# Fitting a minibinder to a CheW-like protein

The target is a CheW-like domain-containing protein from a Gammaproteobacteria bacterium. Its binding site is made of loops, strands and part of a helix, and is met here by a helical minibinder of 73 residues.

Target sequence: MNNQSENWLNPEDALSRFATPQLDAFDNDTSLHTEETQLYGFSIGHIGFLIAQNTFSEIVKNVSIYPVPNTKNWMRGLINLRGNLVPVYDLSLLLGYSKEKTRDTNLLILGKDSISVGILINRLPKHCNIAEWDIISDIPEHLSSLEAYVIKAYSSDEKIWLELNHSEYFKSIKEQIAL

Starting binder: SRFTPSARAFVAELRRLYTEENVERQVDERFRAQGETAGLSPEERREKVRRRAREPMAGLYKLWREVDEDERQ

This is the structural model for those sequences.
């Protein structure tokens, strides 16, 4: 029996609920699904990001990143995730924040298999009940690069939370990786 | 670890694109555009370029070794 039996690969069994909603059977991650009030979110700087309900996600730790030359500083490289090479992005650097992360960095994977992306985060995603959050329409100018990909924006806990069309956003930045 | 066939194909593409010569050429072009090599001798410039390219290439060299080892299995 393999010591790394993958049935414990989910010691965070809560993450399997976080990672695999049965709605994955649909081919598109569209907004035609119902608005939900219970989402997981993560923070980048002072901005929150909500993970859309139909998005597969998981947390990975202690993986080696293979840097790729002549790419933007927010392109951290590639990882081998179960045999597939997944790009890893530092979203804080991409958005222009000064980044002082020197310790417990986690890797949030969004999507499945060959279309997965990895995002460096410092704190684990948290559960968000967005039912009482205020919907806002104005997005700060320093986040204008995200505006075309924002499904909905909220204000809560003295910060802005963005529900992002992650697949279209990361498709667009994949074209910007090279220097 | 093991690599899928599509990952092996991707690595083959990376090996064609990211040769030491190509990476060094791109770094050299960027340094000249930014004035980072002004006043350096040709050899000093070449060494600065190689050093700046070397760190990111080390990661690719490790990836290539791991793929090569996997293929020998």

All structures and binding changes come from a computer model's assessment of each variant's interface, not from measurement. Each trial adds mutations to the reference, the best design so far, and is compared with it.

## Along the target's Tyr66 to Asn70 loop

What happens when E66D shortens an acidic side chain in the binder's third helix? The mutation is expected to enhance affinity, and the variant becomes the reference. Glu66 both packs against and hydrogen-bonds to the target's own Tyr66. Asp66 keeps the bond as the binder shifts position, so the shorter reach may suit a better overall fit.

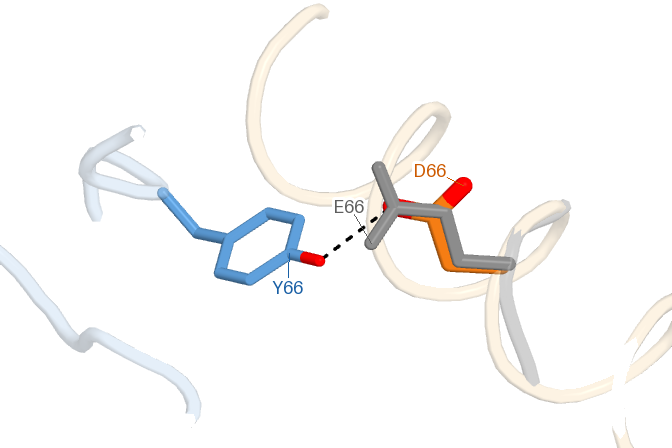
E66D beside target Tyr66, with the old side chain in gray (overlaid on the new pose), the new one in orange and the target in blue. The close-ups each come from a single predicted structure, whose polar contacts are dashed; a bond that most other predictions lack is treated as absent in the text.

How does the binder fare with N22D+P56K+L63I, spread over its second and third helices? Reduced affinity is expected, so the set is dropped. Binder Leu63 lies against target Tyr66 and Leu85, whereas Ile63, branched closer to the backbone, keeps only Tyr66. Binder Pro56 rests on target Pro69, but Lys56 merely grazes Pro69 and Asn70. Position 22 has no stable contact either way. The lost packing may outweigh a new hydrogen bond from binder Tyr18 to the Pro69 backbone, though no single mutation can be blamed.

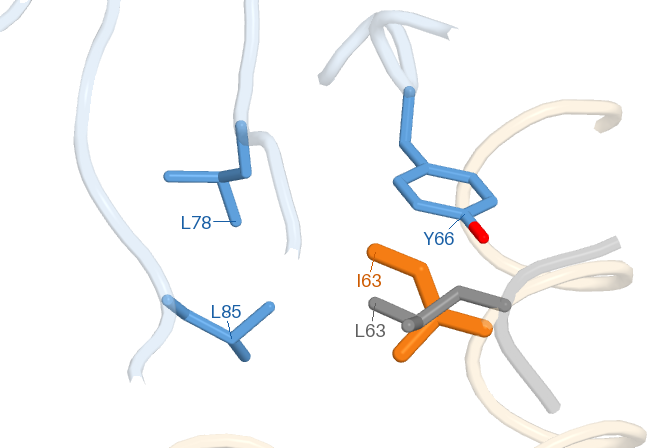
L63I among target Tyr66, Leu78 and Leu85.

What about A7Q+Y18F+E21L, running from the first helix into the second? This combination is expected to reduce affinity sharply and is discarded. In the reference, binder Ala7 sits against target Leu85, binder Tyr18 covers target Val68 and Pro69, and binder Glu21 has no lasting partner. The variant cannot be placed reliably on the target, so its contacts offer no explanation.

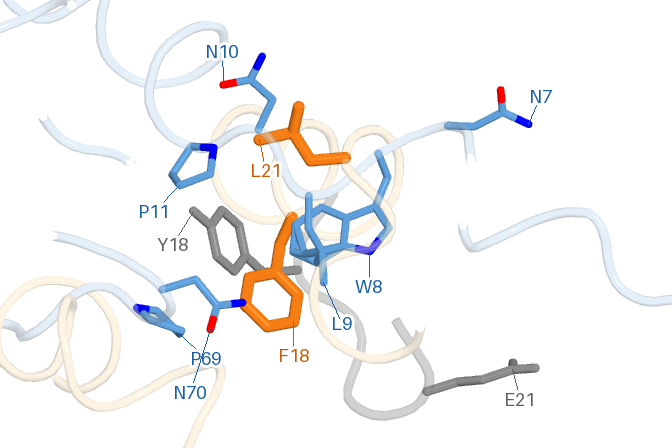
Y18F and E21L, overlaid on the reference pose, near target Asn7 to Pro11, Pro69 and Asn70.

Does it matter if V27T swaps a methyl for a hydroxyl in the second helix? It is expected to enhance affinity, and Thr27 joins the reference. Valine makes no consistent contact here, while the similarly shaped threonine hydrogen-bonds to target Asn70. Giving that amide another polar partner without adding bulk is the likely benefit.

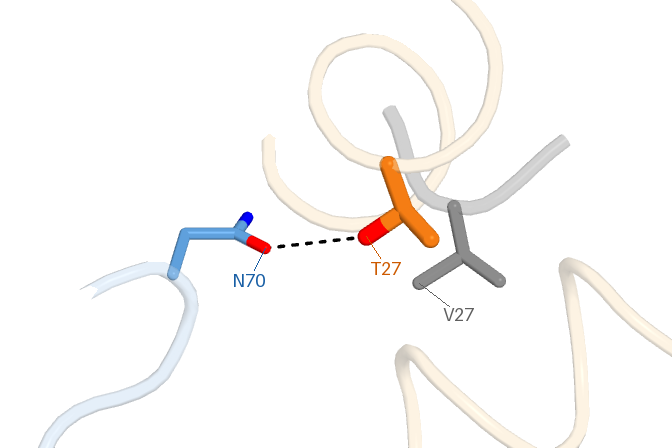
V27T next to target Asn70.

What if D66N turns the third helix's aspartate into an amide? A large reduction in affinity is expected, and Asp66 stays. Asparagine still hydrogen-bonds to target Tyr66, and binder Lys62 even gains a bond to target Ser64, so the contacts alone do not explain the loss. Since glutamate and aspartate are both acidic, a plausible inference is that charge matters: a carboxylate generally accepts a tyrosine's hydrogen bond more strongly than an amide does.

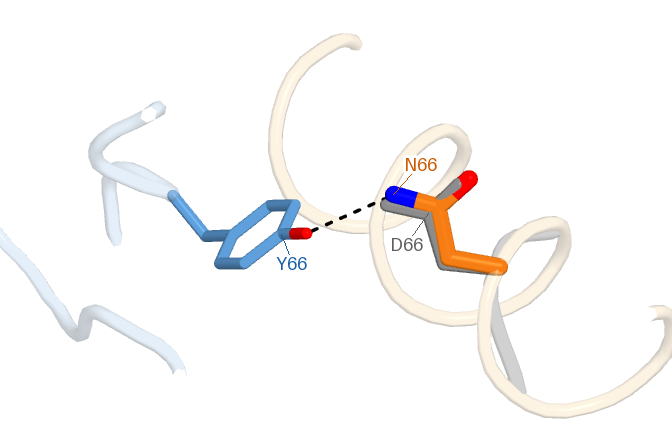
D66N beside target Tyr66, with the old binder overlaid on the new pose.

## Around the binder's N-terminus

What comes of S6R+P56G+Y61R, in the first and third helices? Together they are expected to enhance affinity, and all three enter the reference. Binder Ser6 brushes target Asn84, whereas the longer Arg6 lightly touches target Arg17, Phe18, Thr20 and Ser114. Gly56 trades proline's packing on target Pro69 for glancing contact with Pro67 and Pro69, and position 61 has no steady partner before or after. Elsewhere, binder Arg30 gains packing against target Asn70. The credit cannot be assigned to any one mutation.

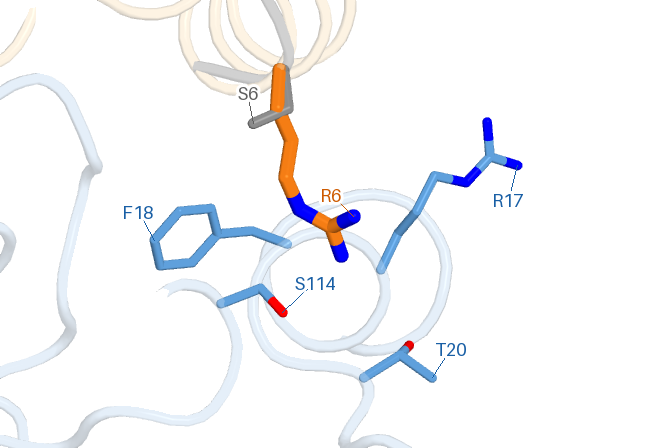
S6R near target Arg17, Phe18, Thr20 and Ser114, with the old binder overlaid on the new pose.

And how does F3R+R6I+E29R play out? It is expected to reduce affinity greatly, so the reference stands. In the binder's opening loop, Phe3 packs against target Asn80; Arg3 instead lies against target Gly83 and bonds to its backbone. Binder Ile6 only skims target Ser114, and Arg29, in the second helix, only skims target Trp8. Meanwhile, the backbone of binder Arg2 loses its hydrogen bond to Asn80, and binder Thr4 loses its bonds to the Gly83 backbone. Disturbing this network is a likely cause, although the mutations are not tested separately.

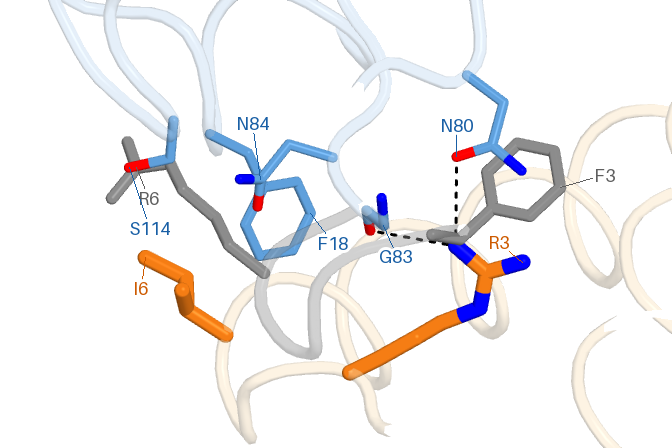
F3R and R6I with target Phe18, Asn80, Gly83, Asn84 and Ser114, the old binder overlaid on the new pose.

## Near the target's N-terminal stretch

What does Y18M do in the loop after the binder's first helix? Affinity is expected to stay about the same, and Tyr18 is retained. Tyrosine packs against target Val68 and Pro69, while methionine keeps Pro69 and exchanges Val68 for Pro11. A flexible nonpolar chain apparently can stand in for the ring.

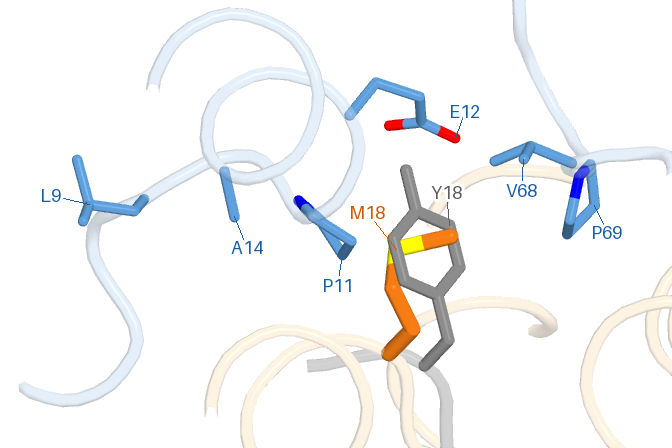
Y18M among target Leu9, Pro11, Glu12, Ala14, Val68 and Pro69.

How does N22W, a much larger side chain early in the second helix, compare? No real change in affinity is expected, so it is not kept. Binder Asn22 has no stable contact, and Trp22 reaches target Pro11. Aromatic rings often pair well with proline, but this contact seems to add little.

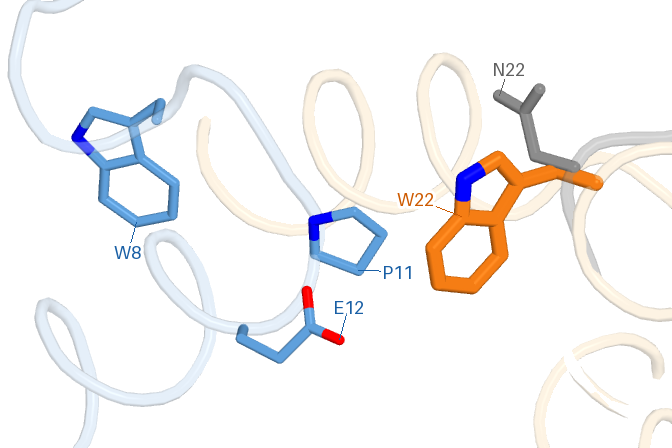
N22W near target Trp8, Pro11 and Glu12.

What follows from L14V+L17W+T27N, across the first two helices? Expected affinity holds level, and the reference is unchanged. Val14 gives up leucine's faint touch on target Leu78, and Trp17, like the leucine before it, finds no steady partner. Binder Ala7 gains packing on target Leu85, while binder Arg30 loses its packing on target Asn70. Asn27 preserves threonine's hydrogen bond to Asn70, which fits the idea that this position wants a small polar group.

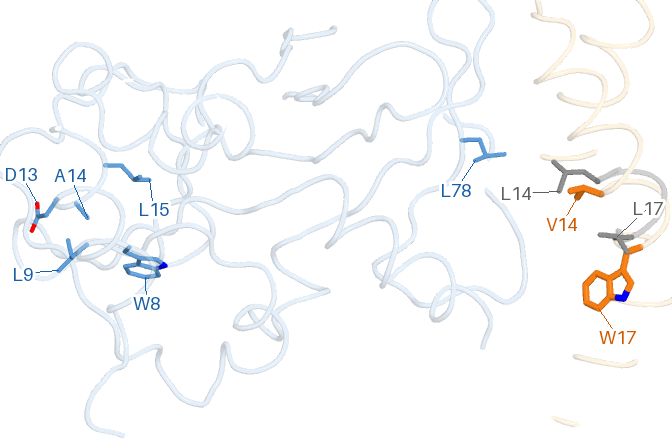
L17W and L14V with target Trp8, Leu9, Asp13, Ala14, Leu15 and Leu78.

## The third helix and the target's prolines

What is the effect of G56D, which adds a short acidic side chain? It is expected to leave affinity much as it is, and Gly56 remains. Aspartate turns glycine's light contact into packing on target Pro69, which binder Met57 now also meets, while binder Arg30 stops packing against target Asn70. Close contact from position 56 therefore appears optional.

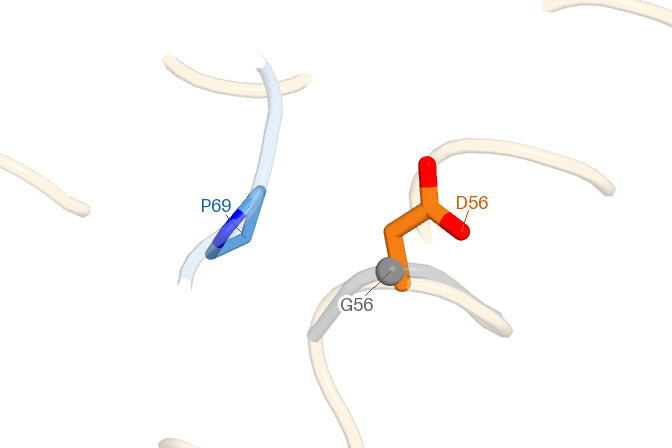
G56D beside target Pro69.

And G59S, one helical turn further along? This mutation is expected to reduce affinity and is left behind. Binder Gly59 only grazes target Tyr66 and Pro67, whereas serine presses against Pro67 and hydrogen-bonds to its backbone. Binder Tyr18 also gains contact with target Pro11. Binder Arg30 loses its packing on target Asn70, but that happens in neutral trials too. The contacts give no clear reason; perhaps even a small side chain disturbs how the helix sits against the loop.

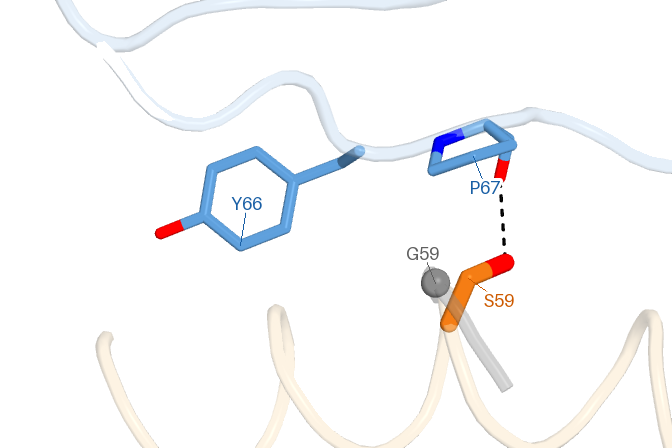
G59S next to target Tyr66 and Pro67.

## Between the target's Leu78 and its C-terminus

How does the first helix take a positive charge, as in L14K? Affinity is expected to be essentially unchanged, so Leu14 stays. Where leucine just reaches target Leu78, lysine lies against target Leu179. Binder Phe10 also picks up Leu179 and binder Ala7 meets target Leu85, but binder Arg30 loses its packing on Leu179. These exchanges may cancel out.

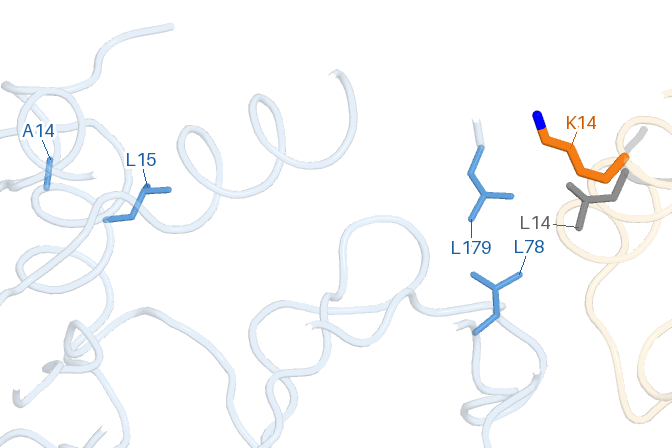
L14K among target Ala14, Leu15, Leu78 and Leu179.

What if R30W puts an aromatic ring in the second helix? Little difference in affinity is expected, and the reference keeps Arg30. Arginine packs against target Asn70 and Leu179 and hydrogen-bonds to the latter's backbone. Tryptophan retains only the Leu179 packing, suggesting that a large side chain covering this leucine may be enough.

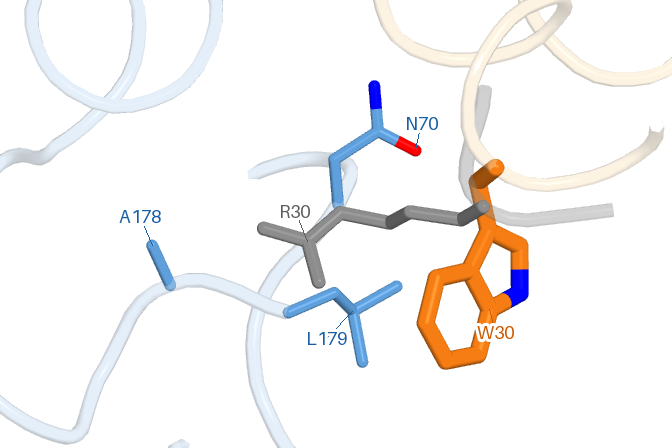
R30W with target Asn70, Ala178 and Leu179.

Does L14M, a swap between nonpolar residues in the first helix, alter anything? Expected affinity is about the same, and the mutation is not adopted. Methionine settles against target Leu78 more fully than leucine does, while binder Arg30 loses its packing on target Asn70. Together with the valine and lysine variants, this suggests a tolerant position.

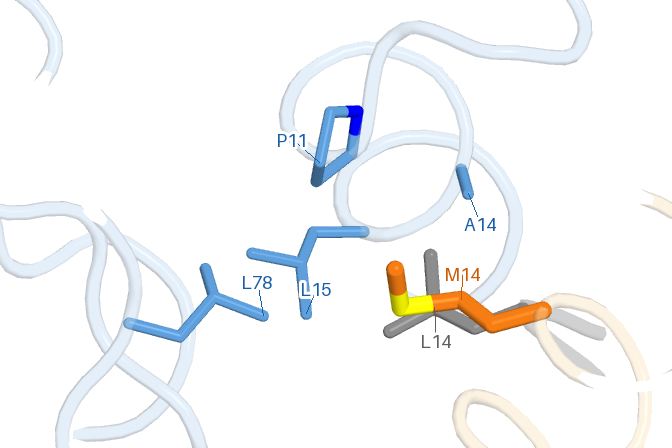
L14M near target Pro11, Ala14, Leu15 and Leu78.

## The interface as a whole

The best design carries S6R+V27T+P56G+Y61R+E66D, which together are expected to enhance affinity greatly over the starting binder. Its interface is predicted with confidence.

Final binder: SRFTPRARAFVAELRRLYTEENVERQTDERFRAQGETAGLSPEERREKVRRRAREGMAGLRKLWRDVDEDERQ

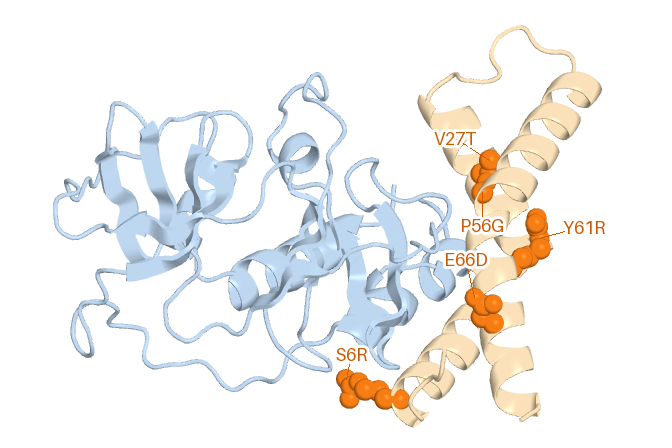
The final complex, with the target in pale blue, the binder in pale orange and the side chains that differ from the start as orange spheres.

The predictions favor short polar side chains facing the target's Tyr66 to Asn70 loop. Binder position 66 does best with aspartate against Tyr66, and position 27 with a hydrogen-bonding residue such as threonine, which joins binder Gln26 at Asn70. Nonpolar packing surrounds them: binder Tyr18, Val23 and Leu60 gather on target Pro69, binder Lys62 and Leu63 lie against target Tyr66, and binder Leu63 and Phe10 meet target Leu85. Phe10 also covers target Ala14 and Leu15, and a large residue at binder position 30 covers target Leu179. The binder's Arg2, Phe3 and Thr4 hold the target's Asn80, Gly83 and Asn84. Many of these residues are never varied alone, so their roles are inferred from the modelled structure, and binder Arg6, Gly56 and Arg61 are supported only as a set.

The predictions disfavor a neutral amide at binder position 66, serine in place of Gly59, and combinations that loosen the opening loop's hydrogen bonds or take position 63 off target Leu85. A7Q+Y18F+E21L is also a combination to avoid. New packing from binder positions 14, 22 or 56 leaves expected affinity level, so an added contact is not in itself an improvement.